# Fitting a nanobody to a FeoA domain

How does a binder grip a surface that mixes oily side chains, charges and exposed backbone? Covering the oily parts is favorable, but each polar group stripped of water needs a new partner. This is the problem posed by a site on a FeoA domain protein from Eubacteriales.

Target sequence: MPLLLAETGTSYTIVRICGSEKIKHYLESLGFIAGTAIVVVSKFNDYFLVNVKGSRIGIGREMAKRVIIR

Starting nanobody: EVQLVESGGGLVKPGGSLRLSCAASGFFADFLAVAWFRQAPGKEREFVSAITRSGSTHYARSVKGRFTISRDNAKNSLYLQMNSLRAEDTAVYYCAASLALLSYTNPRIYLYWGQGTLVTVSS

Computed backbone of the complex, before any changes:
């Protein structure tokens, strides 16, 4: 399912990134790599605050649609 | 495809002012952060200023109090008002845009970059 639909505080595993090669490379460079654990810390009106590899990163709704989790 | 185009660079005397503009094609409202960086000859690209989608502003210590960043969502534009210019402000100034919030001073978070506009501060 897309990260957009994740429950806050629950740990998920990144399955893949959807989108262009440019978007995929970009998100992977920020730590969004398949097999990595991810937690949505908070949901705000304009972005999702996530924890990936110990880093807190804000991403918008469009990017949260492209991160596929299980 | 997103394109960023800077303008407003030029020659100015020390103590003078310039206003830089960055026009974005498409998606301006989707950027979580937009920023100015600069690169002087023989030096690495350095952070100047950023503004987040929520309106929070950030400045490098060397420009704080002299430079003001602003954005106009209706015009898909980012601005940098530069006052009290000094010789050390001479550089190519780049506009950059990010789809993520992380360390806004790190150029790696910025996905889109303009071609740059030259600012020369000289007598």
């Amino acid at each position: 399912m897309p990260l957009l639909l994740a429950e806050t505080g629950t740990s998920y595993t990144i399955v893949r990134i959807c989108g262009s090669e440019k978007i995929k490379h970009y998100l992977e460079s920020l730590g969004f790599i398949a097999g990595t654990a991810i937690v949505v810390v908070s949901k705000f009106n304009d972005y999702f605050l996530v924890n990936v590899k110990g880093s807190r990163i804000g991403i918008g709704r469009e990017m949260a649609k492209r991160v596929i989790i299980r | 495809e997103v394109q960023l185009v800077e303008s407003g660079g030029g020659l100015v005397k020390p103590g003078g002012s310039l206003r830089l503009s960055c026009a974005a094609s498409g998606f301006f409202a989707d950027f979580l952060a937009v920023a100015w960086f600069r690169q002087a000859p023989g030096k690495e690209r350095e952070f100047v200023s950023a503004i987040t989608r929520s309106g929070s502003t950030h400045y490098a210590r060397s420009v704080k109090g002299r430079f003001t960043i602003s954005r106009d969502n209706a015009k898909n534009s980012l601005y940098l008002q530069m006052n009290s210019l000094r010789a050390e402000d001479t550089a190519v100034y780049y506009c950059a845009a990010s789809l993520a919030l992380l360390s806004y001073t790190n150029p790696r978070i910025y996905l889109y970059w303009g071609q740059g506009t030259l600012v020369t501060v000289s007598s």

All structures and binding effects described here are computed, not measured. Residues are numbered sequentially along each chain, without an antibody numbering scheme.

The target offers Lys22, Tyr26, Leu30, Glu62 and Met63 on helices, a strand from Arg56 to Ile59, and Asp46, Tyr47 and Gly60 in loops. The nanobody meets it with its binding loops, CDR1 to CDR3. Every replacement is in the nanobody, and each mutant is compared with the baseline, the best design so far. Replacements carry forward only when a mutant becomes the baseline.

## 1. Leu32Gly/Leu102Arg/Tyr112Ile

Leu32 in CDR1 rests against target Tyr47 and Ile59. In CDR3, Leu102 grazes target Leu30, Arg56 and Ile57, and Tyr112 lies against target Lys22. The predicted binding verdict: much worsened. No reliable binding arrangement emerges, so the three effects cannot be separated.

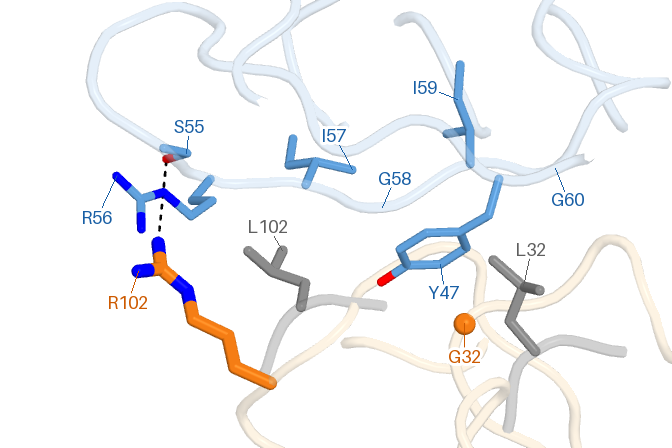
Leu32Gly and Leu102Arg near target Tyr47, Arg56 and Ile59, with old side chains gray, new ones orange and target residues blue. These views use one predicted model apiece and draw its polar contacts as dashes; some don't hold up in repeat predictions, and the text doesn't count them.

## 2. Leu99Trp/Leu101Met/Ile109Val

In CDR3, the backbones of Leu99 and Ile109 hydrogen-bond to target Tyr26, and Leu99 touches target Met63. Leu101 contacts target Tyr47 and Gly58, bonding backbone to backbone with the latter. If tested, this mutant should come out far behind the baseline. Its placement is uncertain; tryptophan may be too bulky.

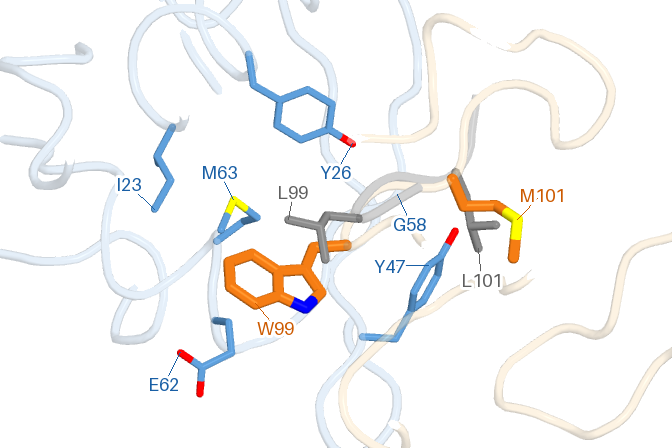
Leu99Trp and Leu101Met with target Tyr26, Tyr47 and Met63.

## 3. Leu32Trp/Leu101Met/Tyr112Gln

Both leucines lean on target Tyr47, and Tyr112 on target Lys22. The computed verdict is a large loss. With no trustworthy complex to inspect, crowding around Tyr47 is only a guess.

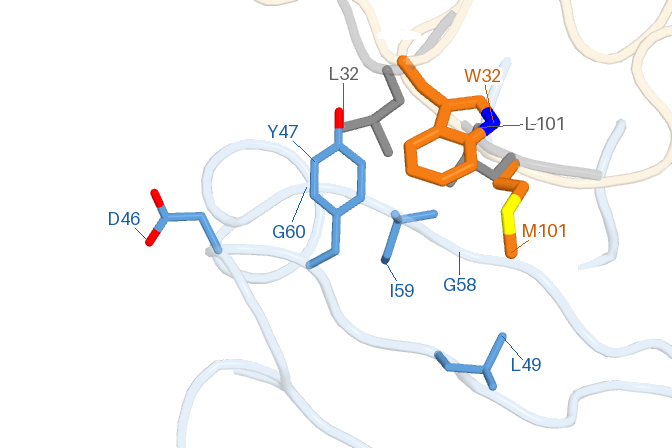
Leu32Trp and Leu101Met with target Tyr47, Gly58 and Ile59.

## 4. Ser54Asn/Leu101Ser/Ile109Met

Ser54 in CDR2 skims target Asp46, Leu101 covers target Tyr47 and Gly58, and Ile109 bonds to target Tyr26. With these replacements, the complex is expected to form less readily.

Ser101 and Met109 keep their backbone bonds, Met109 reaches target Leu30, and binder Ala100 settles against Tyr26. However, Ser101 loses the leucine's packing, binder Arg53 stops packing against Asp46, and binder Leu99 loses its bond to Tyr26. These losses plausibly outweigh the additions.

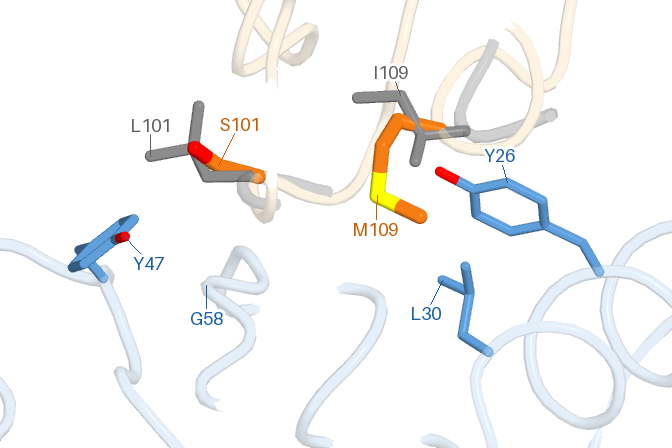
Leu101Ser and Ile109Met with target Tyr26, Leu30, Tyr47 and Gly58.

## 5. His58Tyr

His58 in CDR2 has no lasting contact with the target. Think of this replacement as neutral for predicted binding. Tyrosine finds no partner either, which probably explains the result, and the baseline stands.

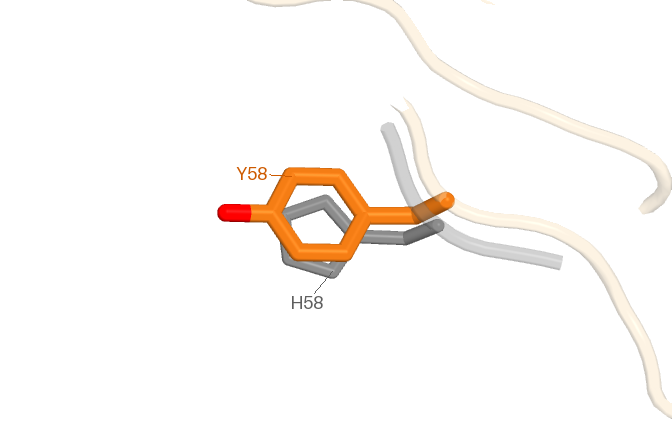
His58Tyr, with no target residue near enough to draw.

## 6. Leu32His/Ser98Arg/Leu101Gly

The two leucines contact target Tyr47, while Ser98 in CDR3 hydrogen-bonds to target Tyr26. Checked in silico, this looks like a severe downgrade. No dependable pose is found, perhaps because the mutant removes nonpolar surface and puts a long, charged side chain in a small one's place.

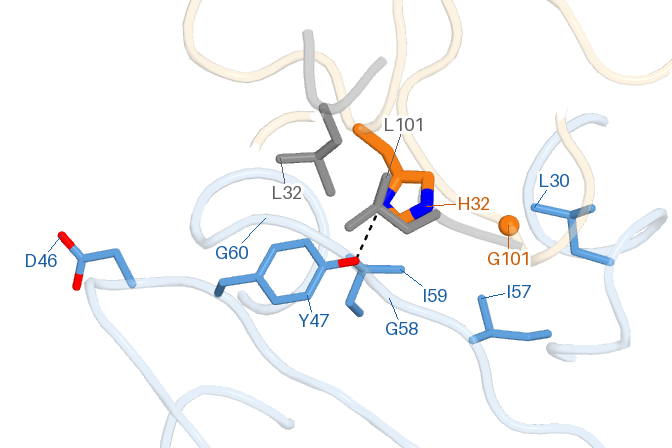
Leu32His and Leu101Gly with target Tyr47, Gly58 and Ile59.

## 7. Ser54Lys/Ser98Ile/Leu101Tyr

Ser54 brushes target Asp46, Ser98 bonds to target Tyr26, and Leu101 meets target Tyr47 and Gly58. Modelled binding is sharply worsened. The geometry is unresolved, though isoleucine's lack of a hydroxyl for hydrogen bonding could contribute.

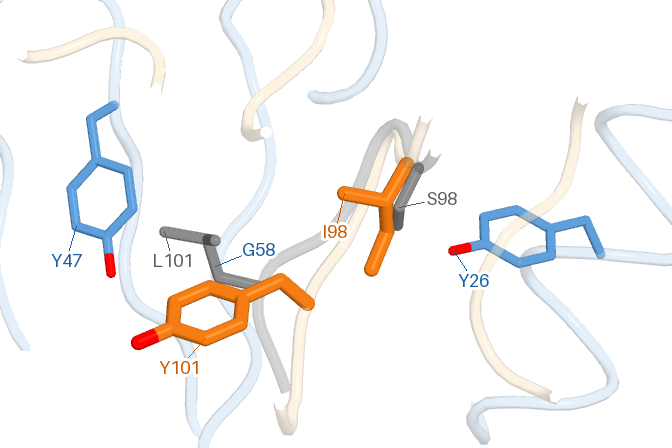
Leu101Tyr and Ser98Ile with target Tyr26, Tyr47 and Gly58.

## 8. Ser54Tyr/Leu111Gly/Tyr112Phe

Ser54 sits at the edge of target Asp46. In CDR3, Leu111 and Tyr112 press on target Lys22, and Leu111 also on target Tyr26. This mutant is predicted to trail the baseline badly. It cannot be placed reliably; glycine may cost both packing and loop stiffness.

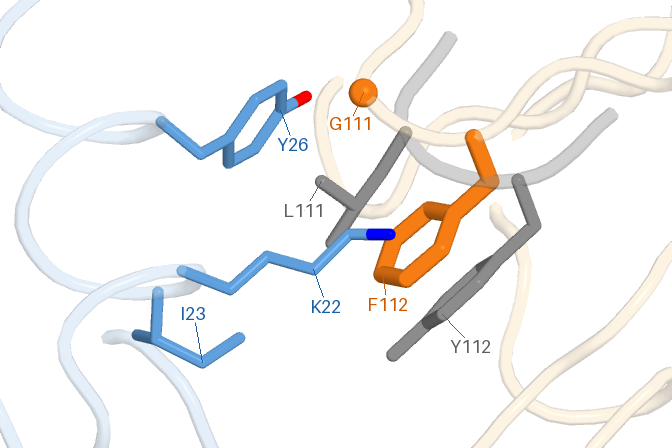
Leu111Gly and Tyr112Phe with target Lys22, Ile23 and Tyr26.

## 9. Leu32Ser/Leu101His/Leu111Trp

Leu32 and Leu101 share target Tyr47, and Leu111 spans target Lys22 and Tyr26. The calculation returns a heavy loss. No clear arrangement remains, possibly because several nonpolar contacts are disturbed at once.

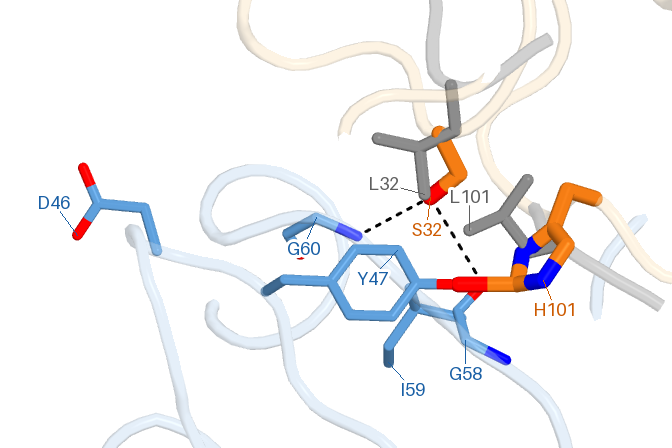
Leu101His and Leu32Ser with target Tyr47, Gly58 and Ile59.

## 10. Arg53Lys/Leu102Asn/Arg108Lys

Arg53 in CDR2 lies against target Asp46 and bonds to its backbone. In CDR3, Leu102 grazes target Leu30, Arg56 and Ile57, and Arg108 grazes target Tyr26. The complex is predicted to form more readily, and this mutant becomes the baseline.

Asn102 hydrogen-bonds to the backbone of Arg56, and binder Ala100 now packs against Tyr26. Lys53 has no steady contact, and Lys108 only brushes Tyr26 and Leu30. An amide suits exposed strand backbone and may help, but no single replacement can take the credit.

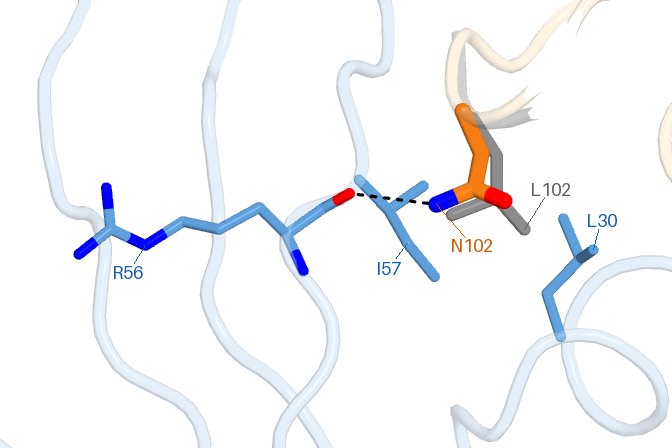
Leu102Asn with target Leu30, Arg56 and Ile57.

## 11. Ala100Val

Ala100 in CDR3 touches target Tyr26 and bonds to it through the backbone. Think of this as a predicted upgrade to binding, and it carries forward.

Val100 loses that bond but nestles among target Tyr26, Leu30, Ile57 and Ile59. Elsewhere, binder Lys53 meets target Asp46, and binder Asn102 loses its bond to target Arg56. Valine's extra methyl groups probably fill a nonpolar space between helix and strand, repaying the lost hydrogen bonds.

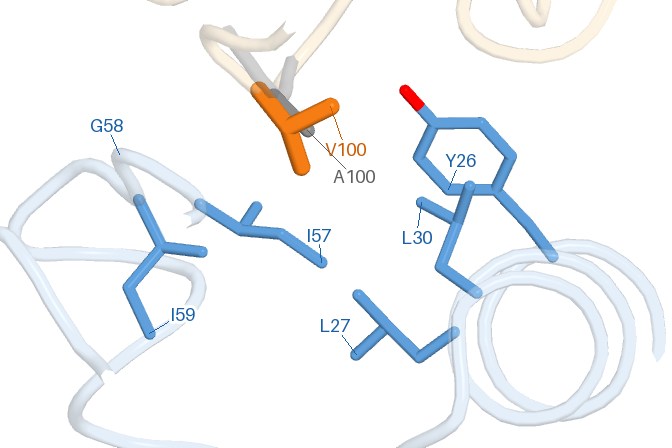
Ala100Val with target Tyr26, Leu30, Ile57 and Ile59.

## 12. Asn102Ala/Ser103Gly/Leu111Ile

Asn102 now only skims target Arg56 and Ile57, its neighbor Ser103 has no stable contact, and Leu111 rests on target Lys22 and Tyr26. This mutant is expected to come out ahead, and it becomes the baseline. Ile111 keeps the same partners, while Ala102 and Gly103 hold none. The contacts do not explain the gain.

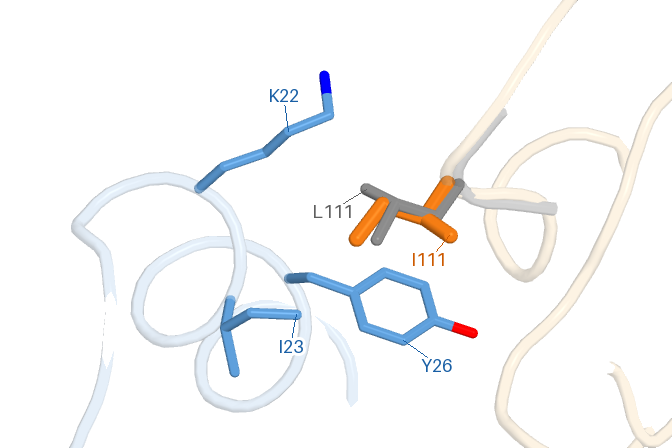
Leu111Ile with target Lys22, Ile23 and Tyr26.

## 13. Leu99Val

Leu99 packs against target Tyr26 and Met63, and its backbone bonds to Tyr26. The predicted verdict on binding: worsened. Valine keeps both packing partners but loses the bond. Branching so close to the backbone may nudge the loop out of position.

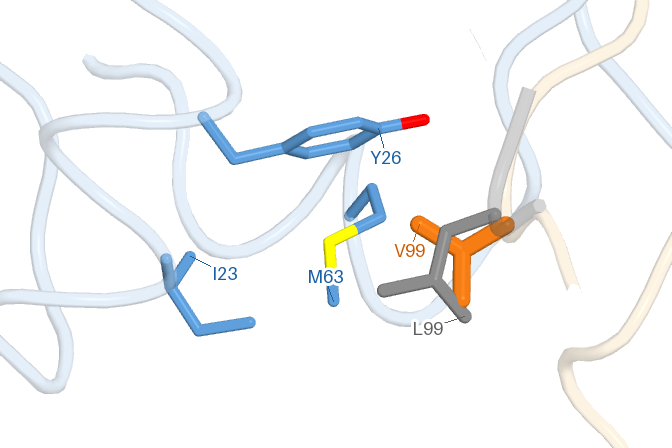
Leu99Val with target Ile23, Tyr26 and Met63.

## 14. Asp30Ser/Leu99Phe/Ile111Leu

Asp30 in CDR1 just reaches target Glu62, Leu99 engages target Tyr26 and Met63, and Ile111 covers target Lys22 and Tyr26. The computed result is a large loss.

Ser30 has no steady contact, and Leu111 keeps the same partners. Phe99 retains the Tyr26 bond and Met63 contact, touches Glu62 and bonds backbone to backbone with target Gly60, which binder Leu32 also meets. Phe99 no longer packs against Tyr26, which may matter, but the contacts hardly explain so large a drop.

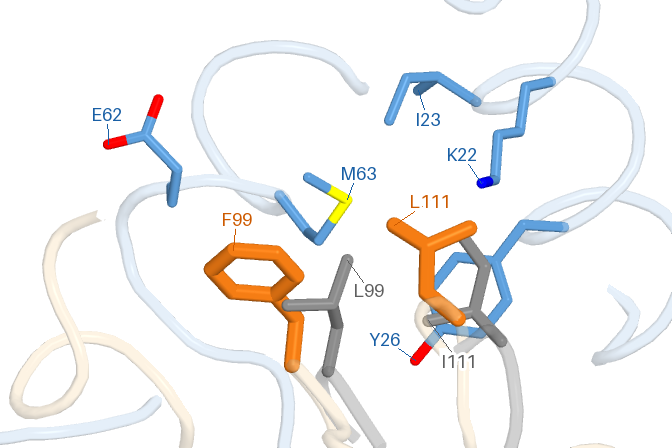
Leu99Phe and Ile111Leu with target Lys22, Tyr26, Glu62 and Met63.

## 15. Ser98Asn/Leu101Val/Ile111Tyr

Ser98 bonds to target Tyr26, Leu101 links target Tyr47 and Gly58, and Ile111 lies on target Lys22 and Tyr26. The modelled complex should form far less readily. No convincing pose results; larger residues at 98 and 111 might crowd Tyr26.

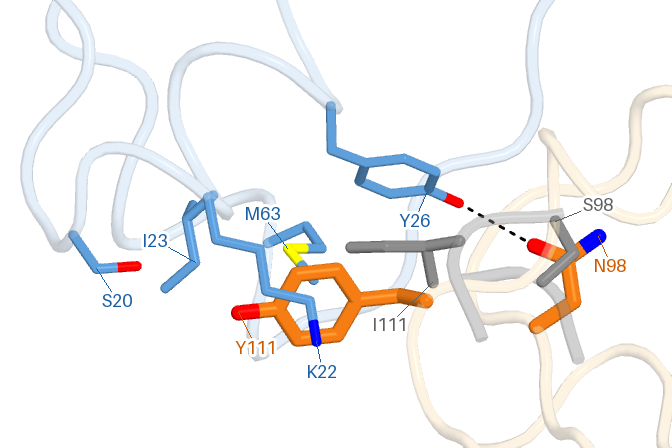
Ile111Tyr and Ser98Asn with target Lys22, Tyr26 and Met63.

## 16. Ser98Gly/Ile109Leu/Tyr110Thr

Ser98 and the Ile109 backbone both bond to target Tyr26, which Tyr110 lightly touches. Think of this as a major downgrade to predicted binding. The new contacts are uncertain, but glycine removes a hydroxyl and may loosen CDR3.

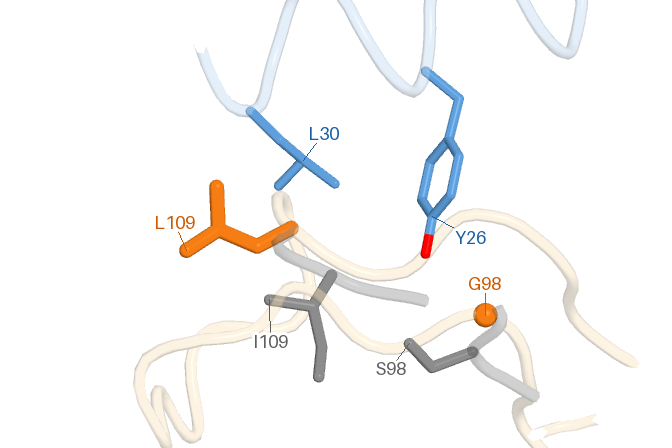
Ile109Leu and Ser98Gly, laid onto the baseline's pose, with target Tyr26 and Leu30.

## 17. Lys53His

Lys53 rests against target Asp46. In silico, the replacement looks like a wash, so lysine stays. Histidine hydrogen-bonds to Asp46 and packs against it and target Tyr47. The new bond may merely repay the cost of displacing water.

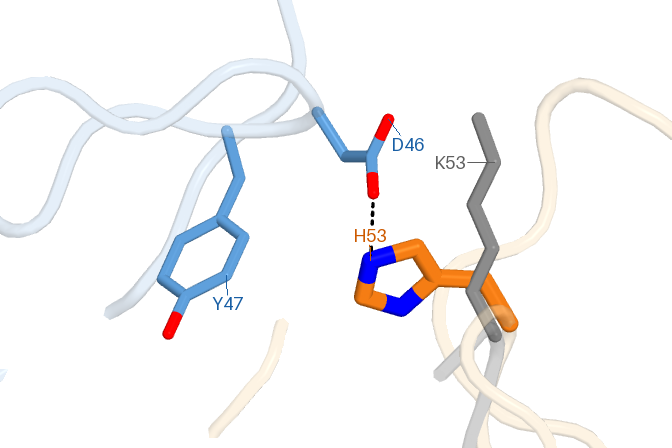
Lys53His with target Asp46 and Tyr47.

## 18. Leu99Ile/Val100Met/Ile111Asp

All three original residues touch target Tyr26, and Val100 also meets target Leu30 and Ile57. Predicted binding is greatly worsened, with no reliable structure. Methionine may overfill valine's space, and aspartate would bring charge to a nonpolar contact.

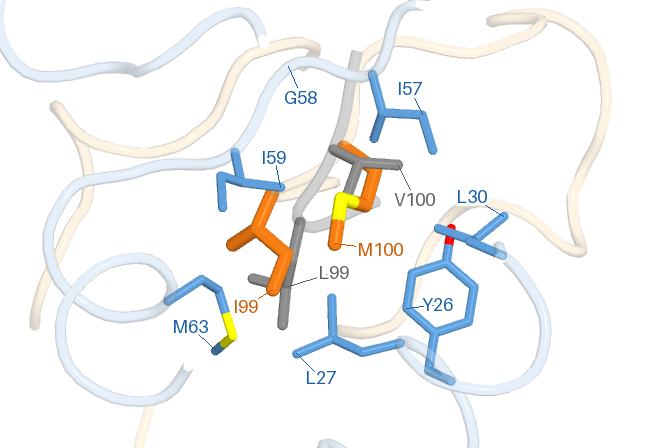
Val100Met and Leu99Ile with target Tyr26, Leu30, Ile57 and Met63.

## 19. Leu32Val

In this baseline, Leu32 leans on target Ile59. If tested, the mutant is expected to fall far behind. Val32 touches target Tyr47 instead, and binder Leu101 gains packing against target Gly58. Valine is probably too short to reach Ile59.

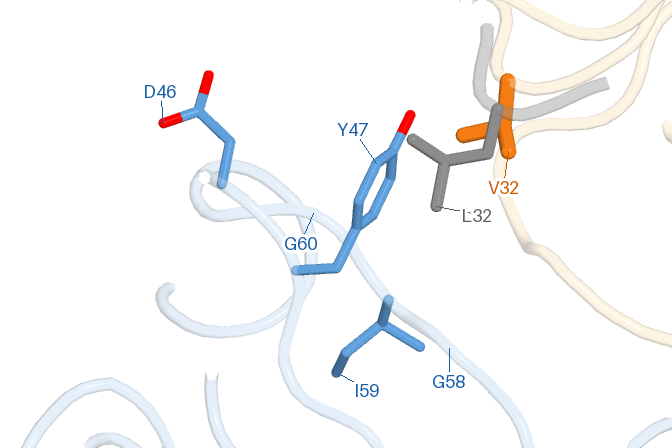
Leu32Val with target Tyr47, Gly58 and Ile59.

## What this target wants

The best design is mutant 12, carrying Arg53Lys/Ala100Val/Leu102Ala/Ser103Gly/Arg108Lys/Leu111Ile relative to the start. It is predicted to bind far better than the starting nanobody, with a confidently modelled interface.

Final sequence: EVQLVESGGGLVKPGGSLRLSCAASGFFADFLAVAWFRQAPGKEREFVSAITKSGSTHYARSVKGRFTISRDNAKNSLYLQMNSLRAEDTAVYYCAASLVLAGYTNPKIYIYWGQGTLVTVSS

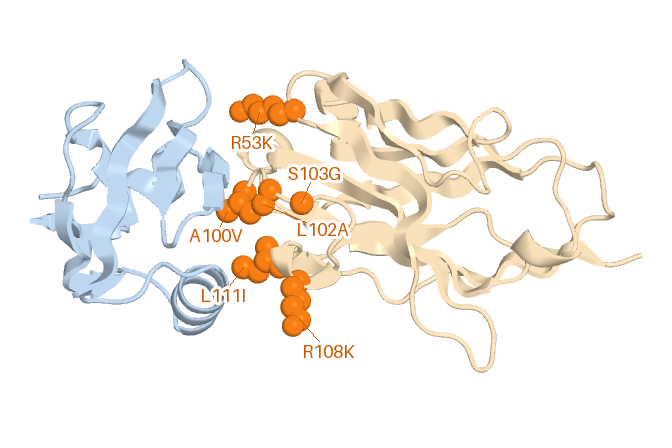
The final complex, with the target pale blue, the binder pale orange and side chains that differ from the start as orange spheres.

The predictions favor a CDR3 that surrounds target Tyr26, with hydrogen bonds from Ser98 and the backbones of Leu99 and Ile109, and packing from Leu99, Val100 and Ile111. Single replacements give the clearest preferences: valine over alanine at 100, and leucine over valine at 32 and 99. Nonpolar character alone seems insufficient, since length and branching must also fit.

The favored binder also keeps Leu101 against target Tyr47 and paired with the backbone of target Gly58, while Ile111 and aromatic Tyr112 cover target Lys22. Evidence for these residues, and for the small hydroxyl side chain at 98, comes only from combined replacements. Binder positions 53 and 58 appear more tolerant.

The predictions discourage shortening Leu32 or Leu99, and changing several central contacts at once, including to glycine, charged residues or bulky rings. They favor snug, medium-sized nonpolar side chains at the center, and do not reliably reward an extra hydrogen bond.